Interviewer: What is the target, and where does the binder sit?

Designer: It is a bacterial CopZ zinc binding domain-containing protein. A 90-residue minibinder lays its first helix against the target's strands and a neighbouring loop. All structures and binding effects here are computer predictions, not laboratory measurements.

Interviewer: The target reads: MEQIFKQCPACRTTWFDYTDFLADPCLQLIGYQALFENLTKGLFLFNHSCGTTMSITVEALQHLYSGPVYTERVIGSKKCPGLCLVKKETGPCPAECDCAYVRSIMQIVKQWQKGEICVREDAGRNLPLQR

The starting binder reads: QFSIEEMKEIAIDLFATYLRRYLSRGEIKNDKDLDKIVRRAKEEFQEIVREQGDDNEDVLEEIERIFTVLKKKFRLMFKDGPFQFNLDEQ

Predicted starting complex, target first:
Amino acid sequence: MEQIFKQCPACRTTWFDYTDFLADPCLQLIGYQALFENLTKGLFLFNHSCGTTMSITVEALQHLYSGPVYTERVIGSKKCPGLCLVKKETGPCPAECDCAYVRSIMQIVKQWQKGEICVREDAGRNLPLQR
Amino acid sequence: QFSIEEMKEIAIDLFATYLRRYLSRGEIKNDKDLDKIVRRAKEEFQEIVREQGDDNEDVLEEIERIFTVLKKKFRLMFKDGPFQFNLDEQ
Repeated sequence: MEQIFKQCPACRTTWFDYTDFLADPCLQLIGYQALFENLTKGLFLFNHSCGTTMSITVEALQHLYSGPVYTERVIGSKKCPGLCLVKKETGPCPAECDCAYVRSIMQIVKQWQKGEICVREDAGRNLPLQR
Repeated sequence: QFSIEEMKEIAIDLFATYLRRYLSRGEIKNDKDLDKIVRRAKEEFQEIVREQGDDNEDVLEEIERIFTVLKKKFRLMFKDGPFQFNLDEQ
């Protein structure tokens, strides 16, 4: 009971491990906030059906990635398409830069098999989430 | 009941929630709008701890400290760069 992967601060829904979180159809990856001083403390941003946006550190999901990790920082150069400067951008990065592995994790997250359709409790009825 | 790390996590989530709401409505133009986002997120955190009976002086002071740091970090990024959220939809 002491180890929780994530809890929503508003609705108090609790995910005990990352697989439950990533498989939840009520959650959608919507963005990434880079922290270039320490990439592992950057944040993946998820919308929850309750209306809350929740953050997950890169550190919490970095174990999903096992490919090459580059050491050159190319942000701000012609080699970099600038994706990490746009919070809502979740697509893959073609550059061989130190932040590219984070974009690879996002693809793994986007491709994660979701459970059943998200249902929102509303006045005693379950309705499909329209968003 | 909340550890310091849990409190930081909650604060970040609430800040991100209000930031997204304001961005979706096109309501972020300057530092005053950032102040409003921080204020709203902080007020919600204070309500959460009050509802759980955890609103002692130490917790409330830590909430203030956390949001002061969060505002400063976000203001630096926001001040020094163009706003990068998608403006293609009205």

What does the binder mutation Phe83→His do?

Designer: It is predicted to weaken binding greatly, leaving no reliable placement. This loop residue has no stable target contact beforehand, so the contacts don't explain the loss.

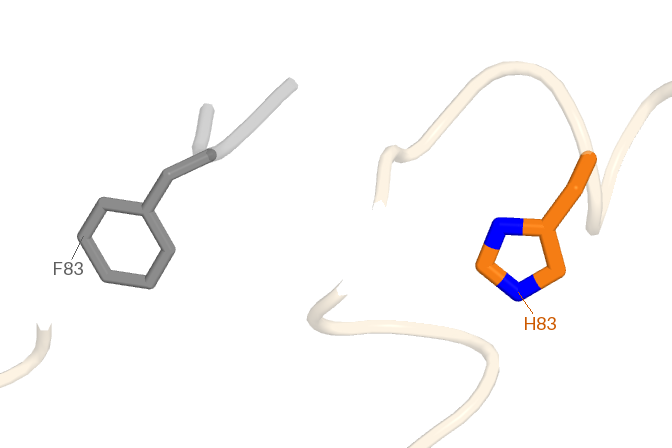
Phe83→His, with no target residue near enough to draw; close-ups show old side chains gray, new ones orange and target residues blue. These views use one predicted model apiece and draw its polar contacts as dashes; the text goes by what most predictions agree on, which may be fewer bonds.

Interviewer: And Val38→Ala + Gln52→Arg + Gln84→Ile?

Designer: The modelled interaction gets stronger, making this the current lead. The binder shifts, and loop residue 84, which only grazed target Val86, now rests against target Tyr32 and pairs backbones with it. In helix 2, Arg52 hydrogen-bonds to the backbone of target Pro9, despite target Arg12's like charge nearby, while position 38 stays clear. No single mutation can be credited.

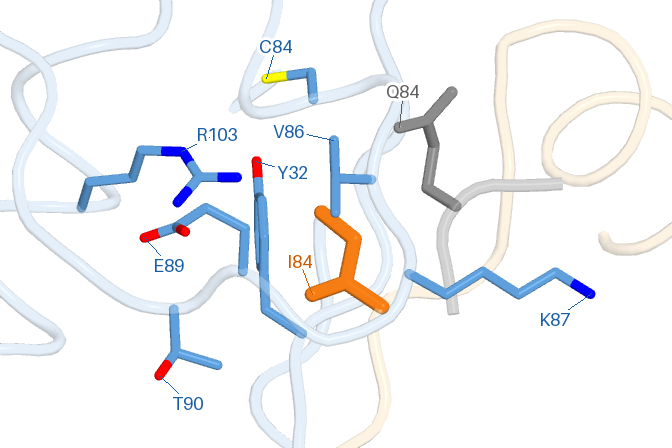
Gln84→Ile with target Tyr32, Val86 and Lys87.

Interviewer: What about Lys8→Glu + Phe74→Tyr?

Designer: The pair is predicted to be helpful and joins the current lead. Phe74, in helix 3, touched target Leu43; tyrosine, with its added hydroxyl, meets target Gln33 and hydrogen-bonds to it. That plausibly helps, though Glu8, which makes no contact, could contribute.

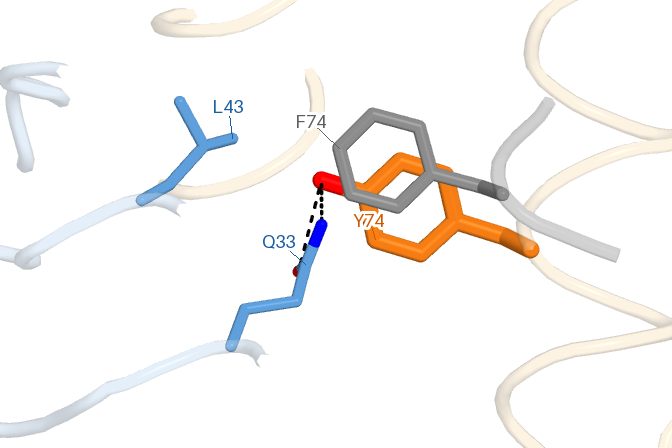
Phe74→Tyr with target Gln33 and Leu43.

Interviewer: Asp13→Val + Arg20→Glu + Ile84→Ser?

Designer: This mutant is predicted to be very harmful, with no dependable arrangement. In helix 1, Asp13 had a salt bridge to target Lys6 and hydrogen bonds to target Ser55, which valine's side chain cannot make. Arg20 hydrogen-bonded to target Asn47, Gly51 and Thr53, and Ile84 lay against target Tyr32. Any of these mutations could be responsible.

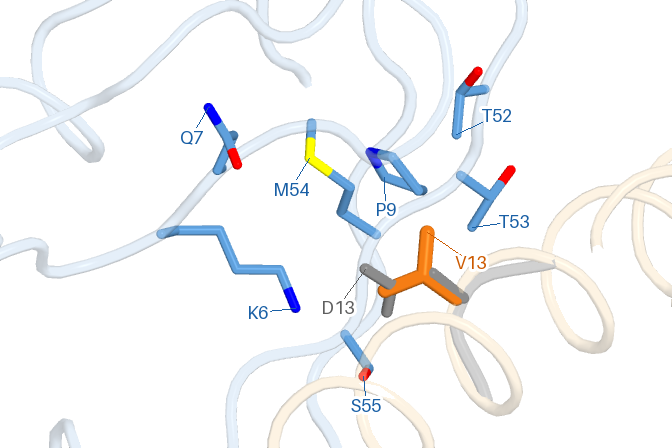
Asp13→Val with target Lys6, Pro9 and Ser55.

Interviewer: How does Ile12→Glu + Pro82→Ser fare?

Designer: The modelled interaction gets much weaker. Glu12 presses against target Leu43, which isoleucine only brushed, and Ser82 keeps proline's contact with target Phe36 as the binder moves. A charge beside leucine may be costly, as may a looser loop.

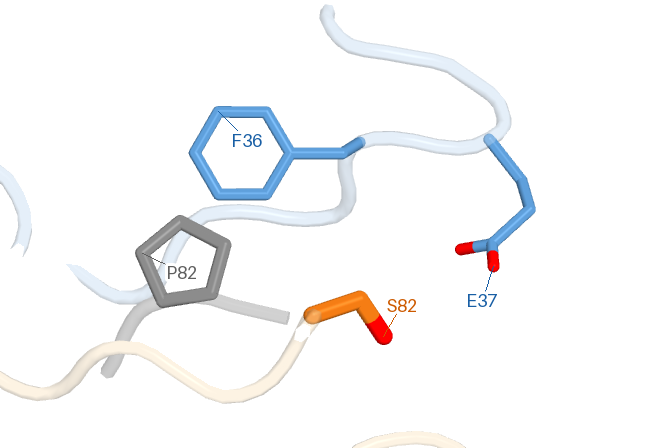
Pro82→Ser with target Phe36 and Glu37.

Interviewer: And Asn86→Lys alone?

Designer: Binding is predicted to weaken sharply. Asn86, in the loop, paired backbones with target Ile30; lysine makes no lasting contact, and the binder shifts. Since that bond used the backbone, asparagine may matter by shaping the loop.

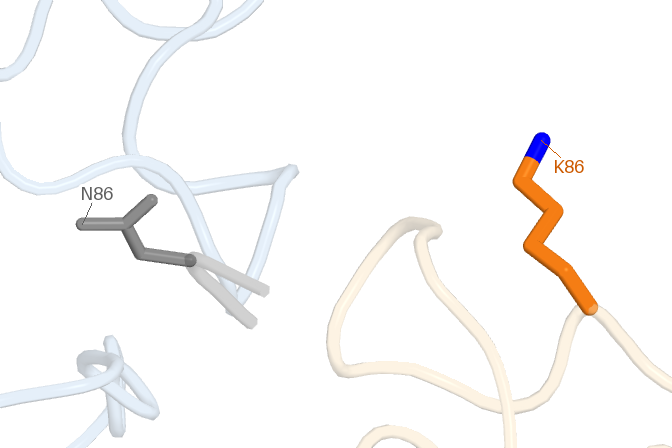
Asn86→Lys, with no target residue near enough to draw.

Interviewer: What follows from Glu9→Met + Ile12→Gln + Arg20→Lys?

Designer: These helix 1 mutations are predicted to be harmful. Met9 still touches target Lys6 but loses the salt bridge. Lys20 lies against target Ile30 and Thr53 without arginine's hydrogen bonds. Gln12 gains a bond to target Ser55, apparently too little compensation.

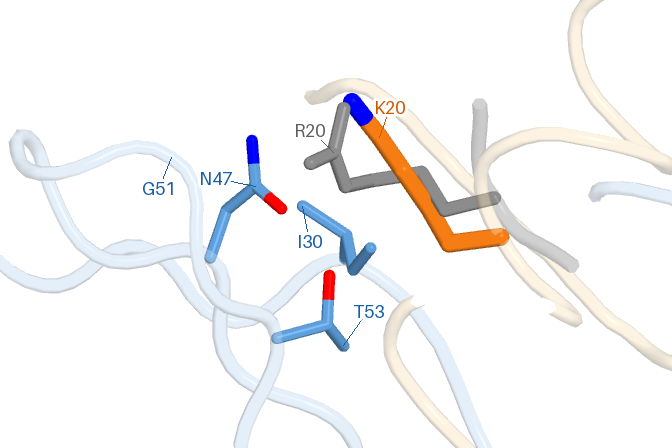
Arg20→Lys with target Ile30, Asn47, Gly51 and Thr53.

Interviewer: Ile12→Thr + Ile48→Leu + Phe83→Arg?

Designer: The modelled interaction gets weaker. Position 12 and helix 2's position 48 remain at the fringe. Position 83 trades target Gln33 for Phe36, and binder Ile84 loses its backbone pairing as the binder shifts. The loop mutation is a suspect, though not isolated.

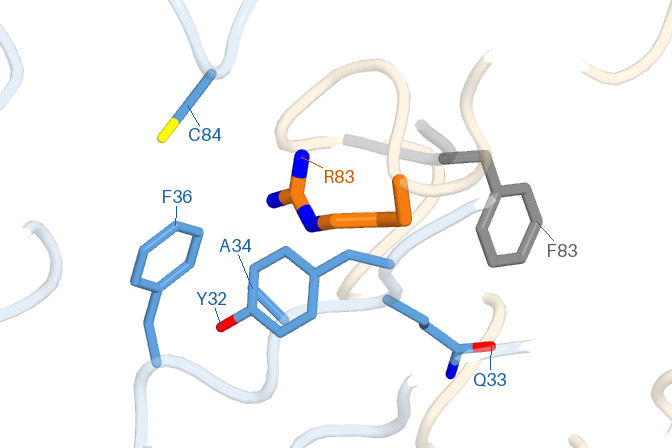
Phe83→Arg with target Gln33 and Phe36.

Interviewer: What does Ala16→Tyr do?

Designer: It is predicted to be harmless, with no real gain, so the current lead stands. Alanine, in helix 1, touched target Thr53; the ring reaches target Gln33, Leu43 and Leu45 instead. Binder Tyr74 and Ile84 lose hydrogen bonds, perhaps cancelling the benefit.

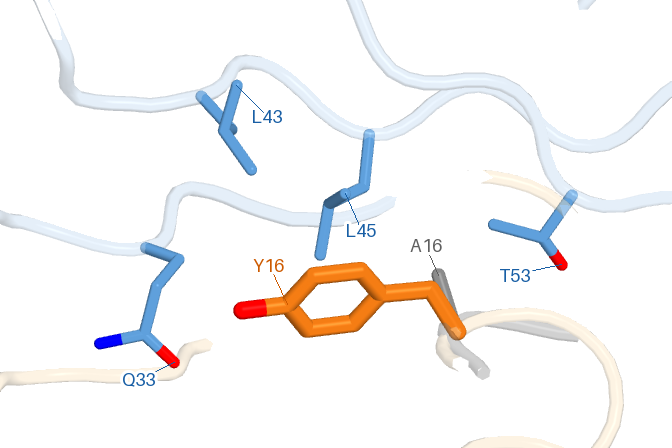
Ala16→Tyr with target Gln33, Leu43, Leu45 and Thr53.

Interviewer: And Ile84→Lys?

Designer: It is predicted to weaken binding greatly. Isoleucine nestled against target Tyr32, Lys88 and Glu89, whereas lysine finds no stable partner and the binder moves. Positive charge may suit this lysine-rich part of the target poorly.

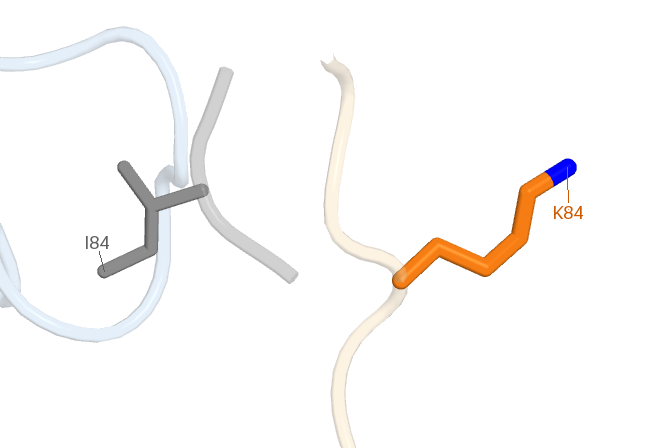
Ile84→Lys, with no target residue near enough to draw.

Interviewer: How about Arg20→Leu + Asp88→Asn?

Designer: The modelled interaction stays about the same, and neither is kept. Leu20 gives up arginine's hydrogen bonds but lies against target Ile30 and Thr53, while loop residue 88 loses its bond to target Gln28. Nonpolar contact may substitute at position 20, unless Asn88 masks a cost.

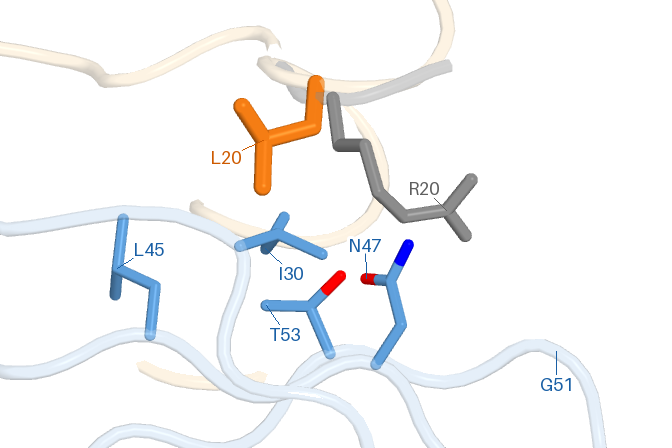
Arg20→Leu with target Ile30, Asn47 and Thr53.

Interviewer: Asp13→Tyr + Met77→Leu + Pro82→His?

Designer: Together they are predicted to be very harmful, and the binder's position becomes uncertain. Tyrosine cannot supply Asp13's salt bridge and may crowd the site. However, Met77 in helix 3 touched target Gln33 and Pro82 touched target Phe36, so the blame may be shared.

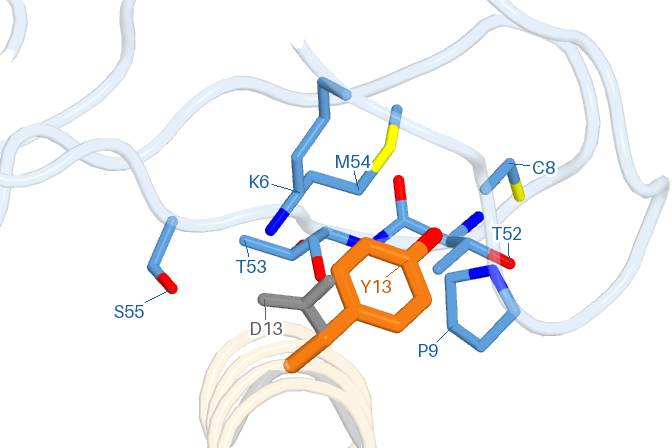
Asp13→Tyr with target Lys6, Pro9 and Ser55.

Interviewer: And Asp13→Phe + Arg21→Glu + Pro82→Ala?

Designer: The modelled interaction gets far weaker, with no trustworthy placement. Phenylalanine offers neither charge nor hydrogen bonds, Glu21 replaces a helix 1 arginine bonded to target Gly51's backbone, and the loop loses its rigid proline. Losing Asp13 is a recurring suspect, but never isolated.

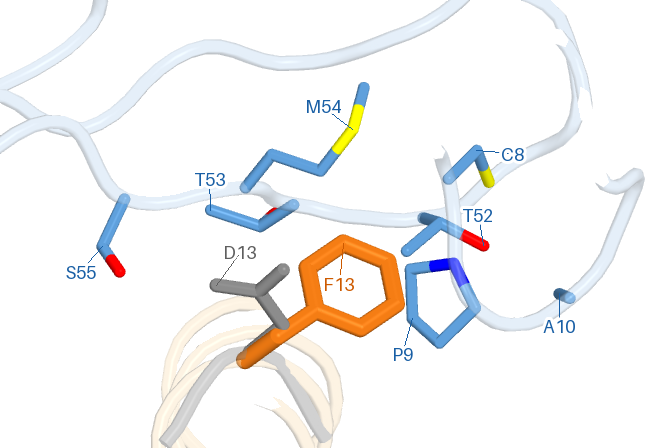
Asp13→Phe with target Pro9, Met54 and Ser55.

Interviewer: What about Ile12→Asp + Arg20→Asn?

Designer: The pair is predicted to weaken binding. Asn20 keeps hydrogen bonds to target Asn47 and Thr53 but loses target Ile30 and Gly51, while Asp12 only skims target Ser55. The shorter reach at 20 or the polarity at 12 could be responsible.

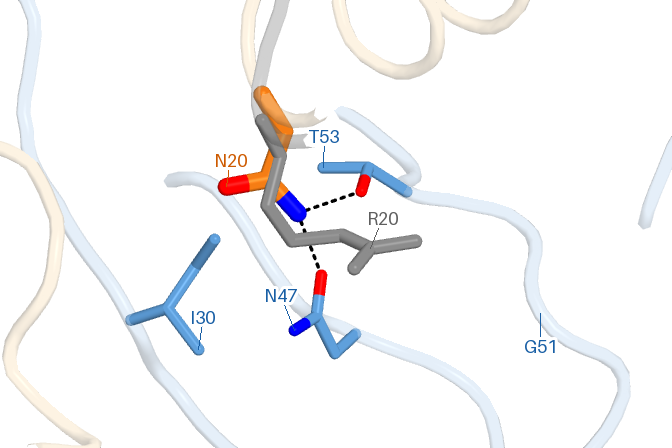
Arg20→Asn with target Ile30, Asn47, Gly51 and Thr53.

Interviewer: Met77→Glu + Phe85→Pro + Leu87→Lys?

Designer: This mutant is predicted to be severely harmful, lacking any reliable fit. Met77 touched target Gln33, loop residue Phe85 covered target Ile30 and Leu45, and Leu87 had no stable contact. Proline removes that aromatic cover and constrains the backbone, though the new charges could also matter.

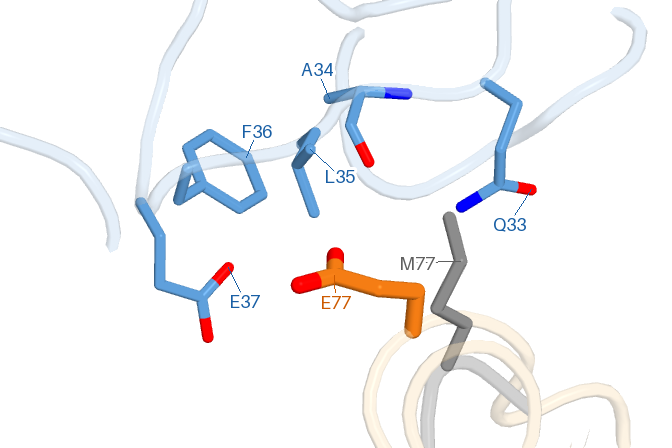
Met77→Glu with target Gln33, Leu35 and Phe36.

Interviewer: And Ala16→Leu?

Designer: It is predicted to strengthen binding and becomes the current lead. Leucine keeps alanine's contact with target Thr53, which tyrosine gave up, and may fill the space better. The binder shifts: its Leu14 meets target Pro9 and its Thr17 meets target Thr52, though its Arg21 and Pro82 lose contacts.

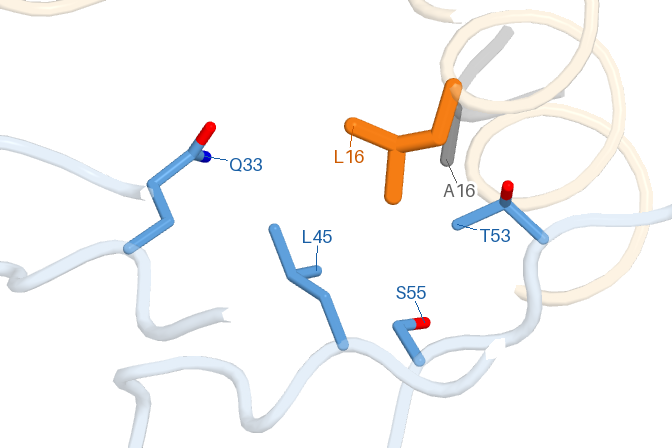
Ala16→Leu with target Gln33, Leu45, Thr53 and Ser55.

Interviewer: Which design is best overall?

Designer: That one, carrying Lys8→Glu + Ala16→Leu + Val38→Ala + Gln52→Arg + Phe74→Tyr + Gln84→Ile. Its interface is confidently modelled, and it is predicted to bind far more strongly than the starting design.

Its sequence is: QFSIEEMEEIAIDLFLTYLRRYLSRGEIKNDKDLDKIARRAKEEFQEIVRERGDDNEDVLEEIERIFTVLKKKYRLMFKDGPFIFNLDEQ

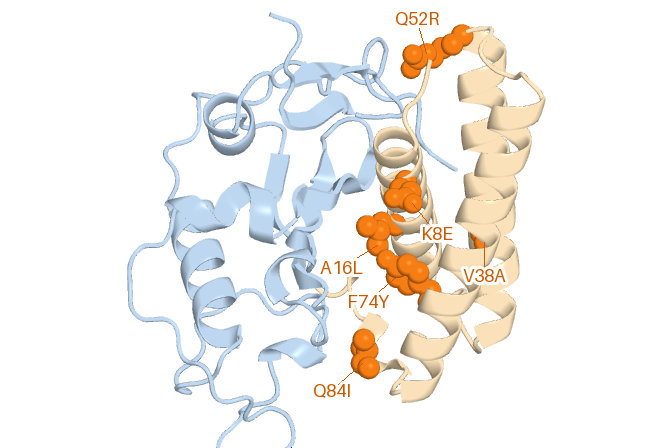
The final complex, target pale blue and binder pale orange, with side chains that differ from the start as orange spheres.

Interviewer: What does this target want from a binder?

Designer: The predictions favor a helix 1 with aspartate at 13 for target Lys6 and Ser55, nonpolar Ile10 and Leu14 against target Pro9, and Leu16 and Thr17 along target Thr52 and Thr53. Position 20 suits arginine, which bonds to target Asn47, and may tolerate leucine. In helix 3, Tyr74 and Met77 meet target Gln33. The loop favors Phe83, Ile84 and Asn86, which end up against target Leu85, Lys87 and Lys88.

The clearest things to avoid are lysine at 84 or 86 and histidine at 83. Replacing Asp13 or Pro82, or making position 12 polar, also looks unfavorable, though that evidence comes only from combined mutations.